Researcher: The target is phospholipase A2 from Testudines: MKSLFAVTLLIACTLSEAQGSLLEFRKMINQATSKSALLSYYGYGCYCASDGRGEPKDATDWCCHAHHCCYKRLKSSGCSGSRQRYSYTYKDGNILCALGGWCEEQVCDCDKNTALCLERNLKTFNNRYVRYRDRKCTGFTPRC

The starting minibinder is: MKTMEEILNIMFKKTDELREKGELTEEPVEEALDYIVEVARENGQSEEFIDMIREFFRELLAMNQ

The two are predicted to dock like this:
């Protein structure tokens, strides 16, 4: 019994690692903003879930530009943001990243800062930037 | 094998097609859901990812009622 449980747990752990932080980040955004991450934010503006170019459309899009820069910084330090799983707690508008490995904590921190940034900018959220076309992303591309 | 991102792009393309036809209604959406779930399973995606797909389509229907 314990051996079968240990094998099952190992399989679950490896599958979780293959999923990366996308699943945690989506849930975190849903919790912080009360909006569907996939319907509202995936493809928003020029930087939310895209390679990113041109001038960010608004404050929400700037949150996503900062997120891109955060993951880029971590990649330079050996952490793959999109491939790193982590644990966190959401309570009363607060996000608490669980203690863990350095990459776990850093990727969670990137996602936390972005989810809270998206929440802070809900007043200027604009439906016309939902599912925005890349070809409309023009102008100066801010560096990190 | 398709990645999570590739499957999400297929999902968005399918929902855009339904939106353009005015078919964001229960039956066409359920058919699209079944198709995307099948694609996800054929490509070894986790049940957690599949649950995310189901949640997306549920949210989509709720917003279009």
């Amino acid at each position: 019994m314990k051996s079968l449980f240990a094998v099952t747990l190992l399989i679950a752990c490896t599958l979780s690692e293959a999923q990366g932080s996308l699943l945690e980040f989506r849930k975190m955004i849903n919790q912080a903003t009360s909006k569907s991450a996939l319907l509202s934010y995936y493809g928003y503006g020029c930087y939310c879930a895209s390679d990113g170019r041109g001038e960010p459309k608004d404050a929400t899009d700037w949150c996503c530009h900062a997120h891109h820069c955060c993951y880029k910084r971590l990649k330079s330090s050996g952490c793959s943001g999109s491939r790193q799983r982590y644990s966190y707690t959401y309570k009363d508008g607060n996000i608490l990243c669980a203690l863990g490995g350095w990459c776990e904590e850093q990727v969670c921190d990137c996602d936390k800062n972005t989810a809270l940034c998206l929440e802070r900018n809900l007043k200027t959220f604009n439906n016309r930037y939902v599912r925005y076309r890349d070809r409309k992303c023009t102008g100066f591309t801010p560096r990190c | 094998m398709k990645t999570m991102e590739e499957i999400l792009n297929i999902m968005f393309k399918k929902t855009d097609e339904l939106r353009e036809k005015g078919e964001l209604t229960e039956e066409p959406v359920e058919e699209a859901l079944d198709y995307i779930v099948e694609v996800a399973r054929e490509n070894g995606q986790s049940e957690e990812f599949i649950d995310m797909i189901r949640e997306f389509f549920r949210e989509l229907l709720a917003m279009n009622q």

Modeller: Every structure and every effect on binding here is a computed prediction, with nothing measured at the bench.

Researcher: What does F12L+D16N+F49M do to the starting design?

Modeller: It is predicted to destabilize the complex severely, and the binder can't be placed reliably. Originally, Phe12 rests against target Tyr42 and Arg131, Asp16 forms a salt bridge with that arginine, and Phe49 meets target Leu23. Losing aromatic surface and charge together may be too costly. The start remains the incumbent, the best design so far, on which each variant is built.

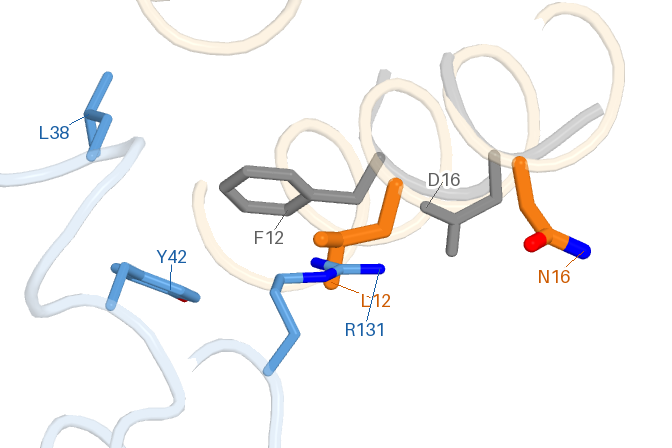
F12L and D16N are overlaid on the starting pose, with old side chains gray, new ones orange, and target Leu38, Tyr42 and Arg131 blue. These views use one predicted model apiece and draw its polar contacts as dashes; the text counts only contacts that most of the models share.

Researcher: What about M4L+L8W+N9G, in the first helix?

Modeller: That is predicted to destabilize the complex. Trp8 reaches target Leu22, Leu38 and Tyr42, where Leu8 only grazed Leu22. However, Leu4 lacks methionine's contact with target Leu23, and binder Arg19 approaches the like-charged target Arg131. Gly9 gives up a faint touch on target Tyr42 and may also weaken the helix.

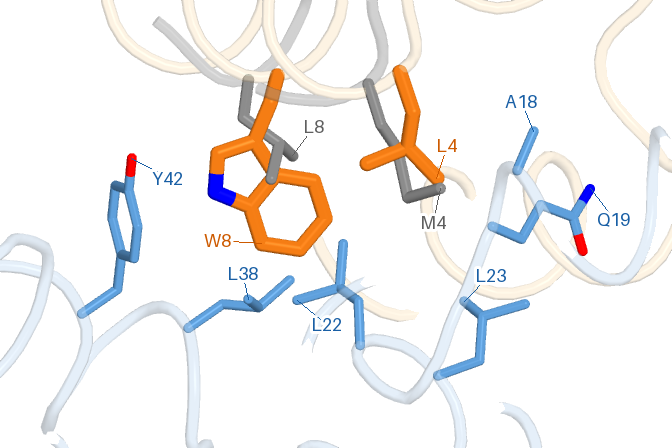
M4L and L8W appear with target Leu22, Leu23, Leu38 and Tyr42.

Researcher: And L8M+F12M?

Modeller: This pair is predicted to stabilize the complex and becomes the incumbent. Met8 lies against target Leu38 and Tyr42, beyond leucine's slight contact with Leu22, while Met12 keeps phenylalanine's partners, target Tyr42 and Arg131. Flexible, unbranched side chains may fit this largely nonpolar patch better, though neither edit is isolated.

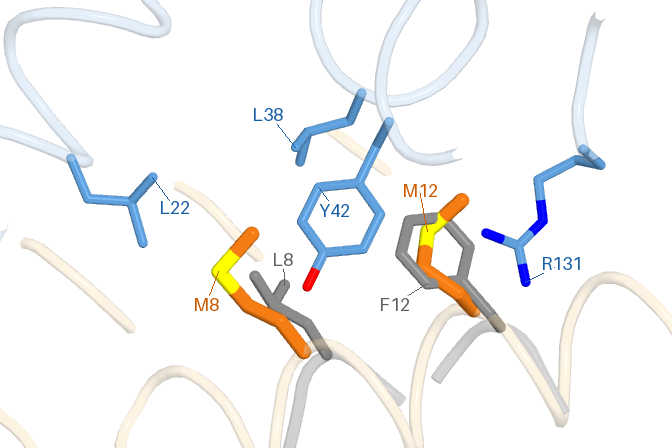
L8M and F12M are shown beside target Leu22, Leu38, Tyr42 and Arg131.

Researcher: How does M8L+F56I+M63L fare?

Modeller: A large destabilization is predicted. Leu8 trades target Leu38 and Tyr42 for Leu22, and binder Met4 loses target Leu23. In the third helix, Ile56 retains phenylalanine's contacts with target Leu38 and Leu39. Leu63 hardly reaches Leu39, which Met63 covered, although binder Leu60 now meets it. Thinner packing along the first helix may contribute.

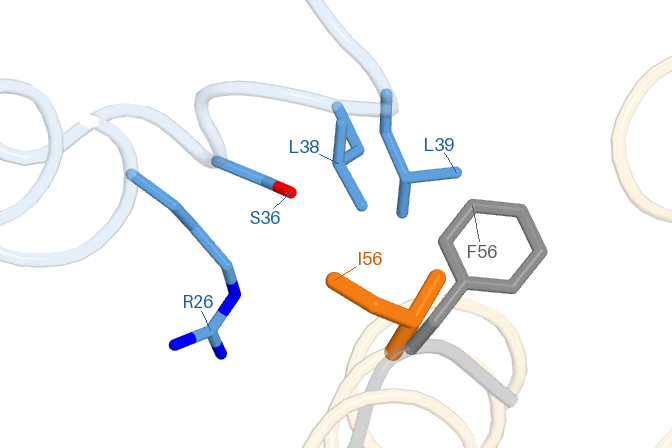
F56I is drawn with target Arg26, Ser36, Leu38 and Leu39.

Researcher: What happens with M8V+M11I+Q45R?

Modeller: The complex is predicted to be strongly destabilized, with no dependable arrangement. Valine probably can't span Met8's distance to target Leu38 and Tyr42, and both valine and isoleucine branch near the backbone, which suits helices less well. Met11 only brushed target Leu38, and loop residue Gln45 had no lasting contact.

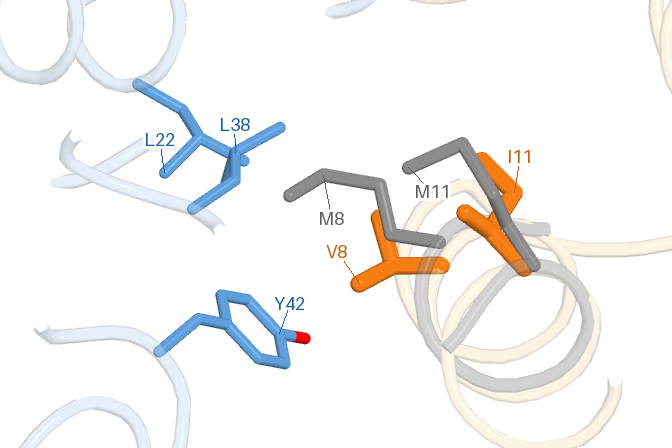
M8V and M11I are overlaid on the incumbent's pose near target Leu22, Leu38 and Tyr42.

Researcher: And D16T+E48R+F56M?

Modeller: These are predicted to destabilize it greatly, leaving the binder's position uncertain. Threonine can't reproduce Asp16's salt bridge to target Arg131. Glu48, against target Leu23, turns positive near target Arg85, and Phe56's ring leaves target Leu38 and Leu39. Removing acids from beside arginines is a plausible cause.

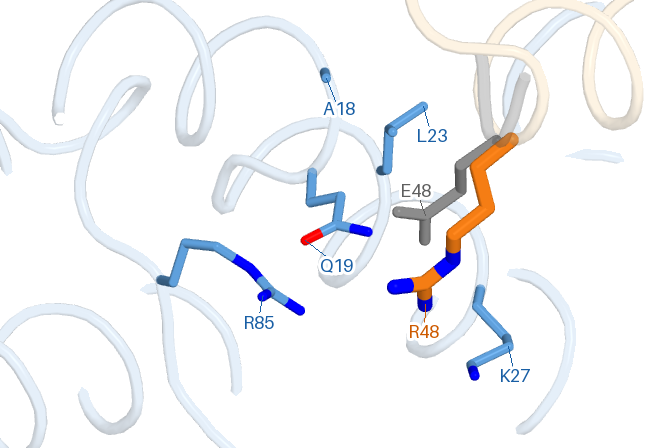
E48R is superimposed on the incumbent's pose by target Leu23, Lys27 and Arg85.

Researcher: What of E48L+M52F+M63H, all in the third helix?

Modeller: They are predicted to destabilize the complex heavily, and no trustworthy placement emerges. Met52 nestles among target Leu23, Arg26 and Leu38, where a rigid ring might crowd. Position 48 loses its charge beside target Leu23, and polar histidine replaces Met63 against target Leu39.

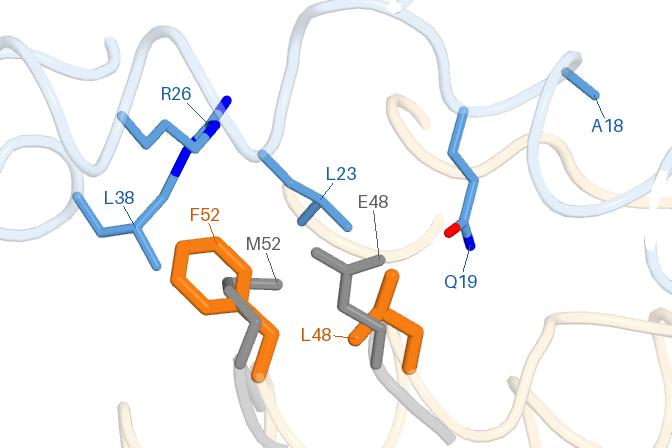
M52F and E48L appear with target Leu23, Arg26 and Leu38.

Researcher: How about M8L+F56I alone?

Modeller: The pair is predicted to destabilize it sharply, so that effect doesn't require M63L. Leu8 only skims target Leu22 and Leu38, and binder Met4 again loses target Leu23. Ile56 holds target Leu38 and Leu39. Binder Met12 and Leu60 gain Leu39, and binder Glu59 pairs with target Arg26, yet these additions apparently don't compensate.

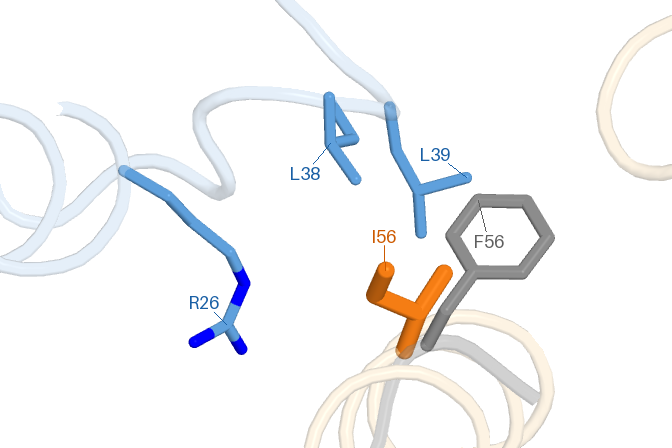
F56I is shown against target Arg26, Leu38 and Leu39.

Researcher: What does E48Y+F49R+E59R give?

Modeller: It gives a severe predicted destabilization, without a credible docked structure. Glu48 sat against target Leu23, Phe49 grazed it, and Glu59 hydrogen-bonded to target Ser36. The helix becomes much more positive, which probably suits the nearby target Arg26 and Lys27 poorly.

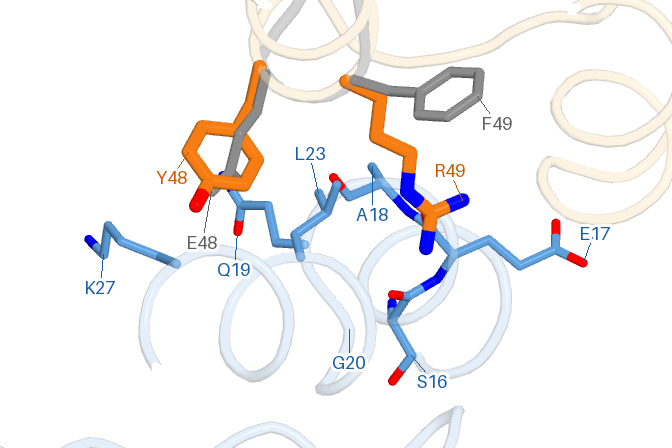
E48Y and F49R are laid onto the incumbent's pose near target Gln19, Leu23 and Lys27.

Researcher: And M4R+S46I?

Modeller: This variant is predicted to destabilize the complex greatly. Arg4 touches target Gln19 and Leu22, whereas Met4 covered Leu22 and Leu23. Ile46 brings the loop against target Gln19, which serine didn't steadily reach, and binder Met12 gains target Leu38. A charge beside exposed leucines may cost more than those contacts return.

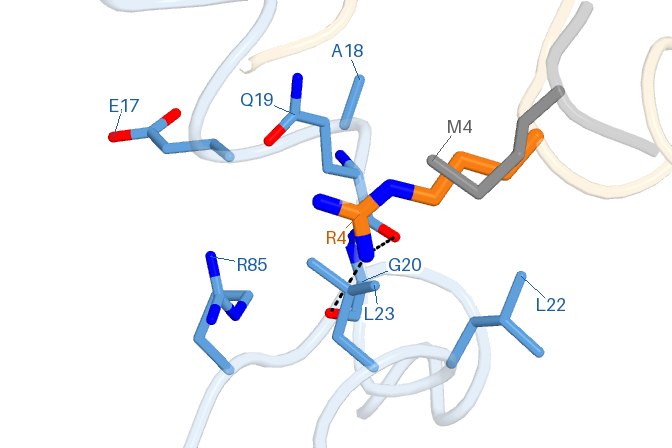
M4R is drawn with target Gln19, Leu22, Leu23 and Arg85.

Researcher: What about E20R+E48M+F49E?

Modeller: Strong destabilization is predicted, and the binding arrangement is unresolved. Glu20 lightly touched target Arg133, so arginine there could be repelled. Beside target Leu23, Glu48 turns nonpolar and Phe49 turns acidic. Shifting the charge along by one residue doesn't appear to preserve its role in this combination.

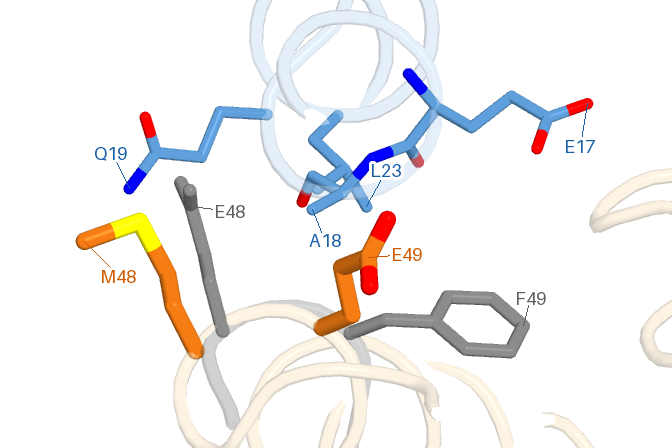
E48M and F49E are overlaid on the incumbent's pose beside target Gln19 and Leu23.

Researcher: How does M8L+M12F+A62K compare?

Modeller: It is predicted to destabilize the complex substantially. This restores the starting sequence apart from Lys62, which, like alanine, makes no sustained target contact. Leu8 only skims the patch Met8 covered, and Phe12 keeps target Tyr42 but trades Arg131 for Leu38. Binder Asn9 loses its hydrogen bond to Tyr42, and binder Arg19 nears the like-charged Arg131. That fits an advantage for the methionine pair here.

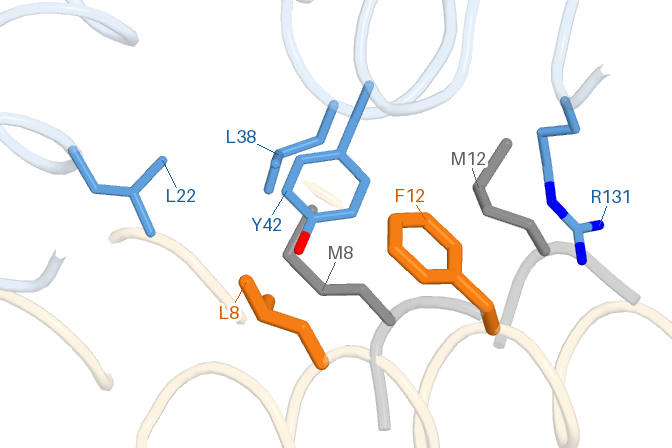
M12F and M8L appear beside target Leu22, Leu38, Tyr42 and Arg131.

Researcher: And E48R+E59A?

Modeller: Together they are predicted to destabilize it severely, with the binder's location in doubt. Alanine can't make Glu59's hydrogen bond to target Ser36, and arginine reverses Glu48's charge beside target Leu23. This again suggests the third helix benefits from its acids, without separating their contributions.

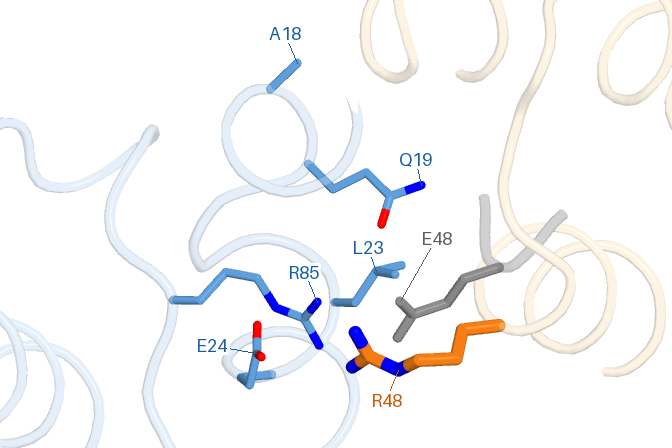
E48R is shown with target Leu23, Glu24 and Arg85.

Researcher: What does I36M+F56I+M63L do?

Modeller: It is predicted to stabilize the complex, making it the new incumbent. Ile56 adds target Arg26 to Leu38 and Leu39. Leu63 largely withdraws from Leu39 and binder Met4 loses target Leu23, but binder Met12 gains Leu38 and Leu39, and binder Thr15 gains Leu39. Binder position 36, in the second helix, has no steady target contact before or after, so any effect is probably indirect. The earlier variant with F56I+M63L had Leu8 and Ile36, so context seems to matter.

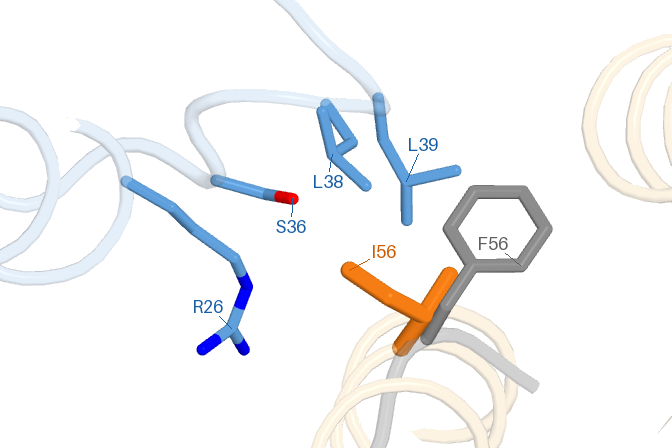
F56I is drawn beside target Arg26, Ser36, Leu38 and Leu39.

Researcher: How about T15M+E48D+E59K?

Modeller: The prediction is a large destabilization, with no reliable placement. In this incumbent, Glu59 forms a salt bridge with target Arg26 and hydrogen bonds with target Asn30 and Ser36, a network lysine would probably disrupt. Aspartate may be too short for Glu48's salt bridge to target Arg85, and methionine may crowd Thr15's spot on target Leu39.

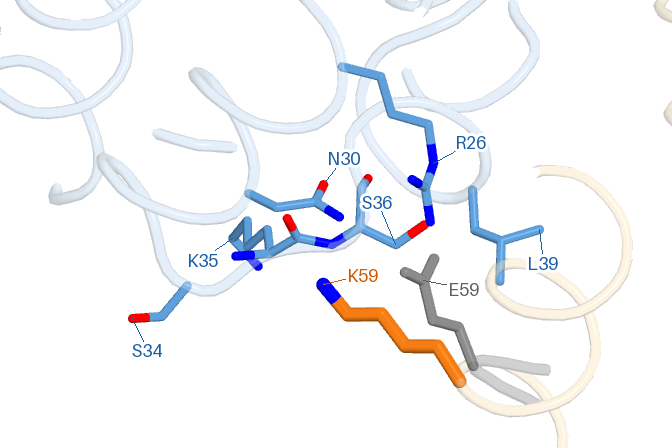
E59K is overlaid on the incumbent's pose near target Arg26, Asn30 and Ser36.

Researcher: And N9W+I56G?

Modeller: That is predicted to destabilize the complex heavily, and the partners find no convincing fit. Bulky tryptophan replaces Asn9, which hydrogen-bonded to target Tyr42. Glycine removes Ile56's side chain from target Arg26, Leu38 and Leu39, probably leaving a cavity and loosening the helix.

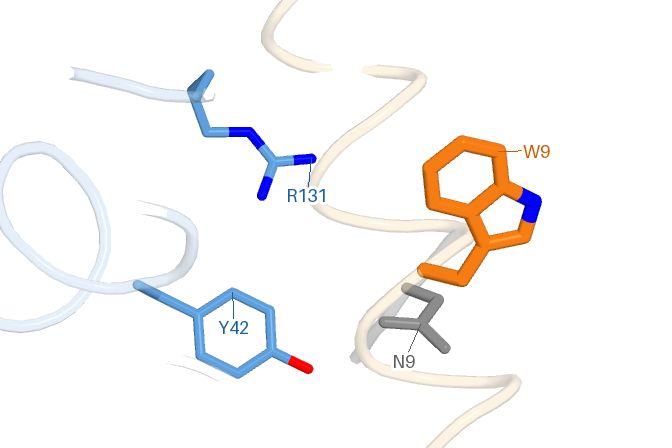
N9W is superimposed on the incumbent's pose beside target Tyr42 and Arg131.

Researcher: What happens with M4Y+M8F+R19N?

Modeller: The complex is predicted to be greatly destabilized, its geometry uncertain. Rigid rings replace Met4, against target Ala18, Gln19 and Leu22, and Met8, against target Leu22, Leu38 and Tyr42. They may be hard to accommodate together. Asparagine is probably also too short for binder Arg19's hydrogen bond to the backbone of target Leu39.

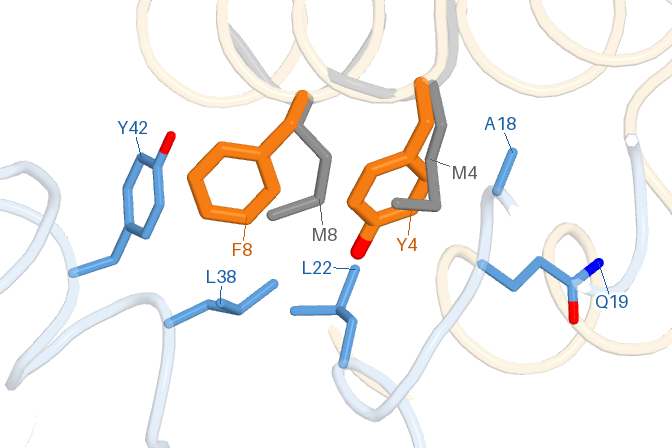
M4Y and M8F are laid onto the incumbent's pose by target Gln19, Leu22, Leu38 and Tyr42.

Researcher: What of M12E+E48R?

Modeller: This pair is predicted to destabilize it strongly, with no clear docking position. Met12 lies among target Leu38, Leu39, Tyr42 and Arg131. Glutamate could pair with the arginine but would probably bury charge against the others. Arg48 puts a like charge where Glu48 paired with target Arg85.

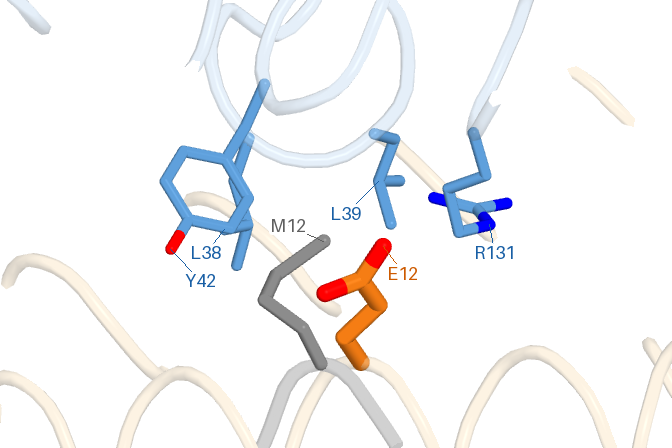
M12E appears with target Leu38, Leu39, Tyr42 and Arg131.

Researcher: And M4I+M8L+E30R?

Modeller: It is predicted to stabilize the complex and takes over as the incumbent. Ile4 keeps target Ala18 and Gln19 but releases Leu22, while Leu8 keeps Leu22 and gives up target Leu38 and Tyr42. Binder Phe49 gains Leu22, and binder Met52 loses Leu38. Binder position 30 has no lasting target contact with either charge. The contacts don't explain the improvement, but Leu8 is evidently acceptable in this setting.

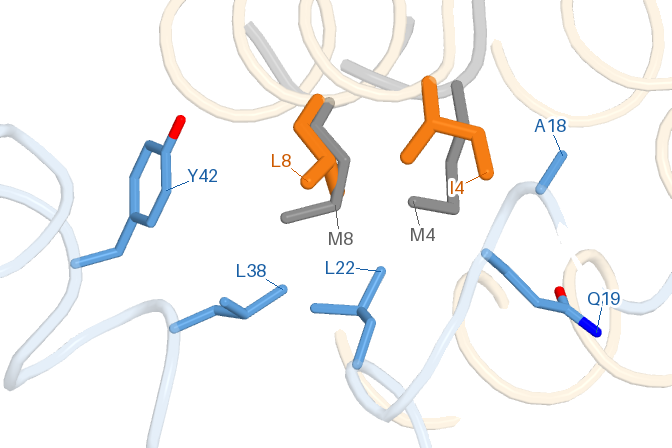
M4I and M8L are shown with target Ala18, Gln19, Leu22, Leu38 and Tyr42.

Researcher: Which design is best overall?

Modeller: That last incumbent carries M4I+F12M+E30R+I36M+F56I+M63L relative to the start, with position 8 back at leucine. Its interface is confidently modelled, and its complex is predicted to be far more stable than the original.

Its sequence is: MKTIEEILNIMMKKTDELREKGELTEEPVREALDYMVEVARENGQSEEFIDMIREIFRELLALNQ

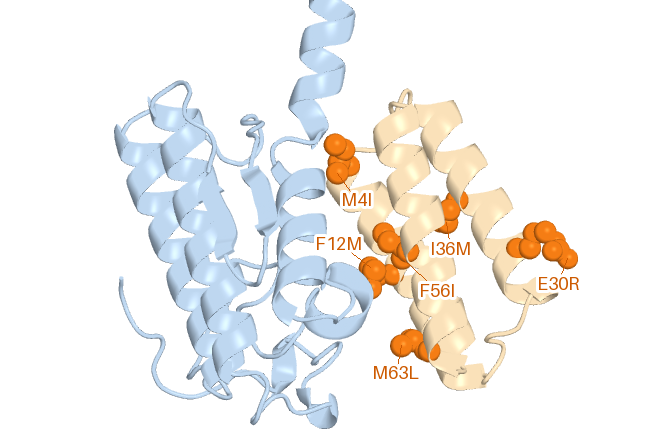
The whole final complex shows the target pale blue, the binder pale orange and side chains differing from the start as orange spheres.

Researcher: What does this target want from a binder?

Modeller: The predictions favor nonpolar side chains from the first and third helices over target Leu22, Leu23, Leu38, Leu39 and Tyr42. That means methionine at binder positions 12 and 52, isoleucine at 4 and 56, Phe49 and Leu60, and methionine or leucine at 8, depending on the other edits.

Around that patch, they favor acids facing target arginines: binder Asp16 with Arg131, Glu48 with Arg85, and Glu55 and Glu59 with Arg26. Binder Asn9 and Arg19 add hydrogen bonds to target Tyr42 and the Leu39 backbone.

They disfavor removing or reversing the acids at 16, 48 and 59, placing charge at 4, 12 or 49, introducing rings at 4, 8 or 52, and putting glycine in the contacting helices. Since the edits came in groups, these preferences are inferences, and extra contacts alone don't guarantee a more stable predicted complex.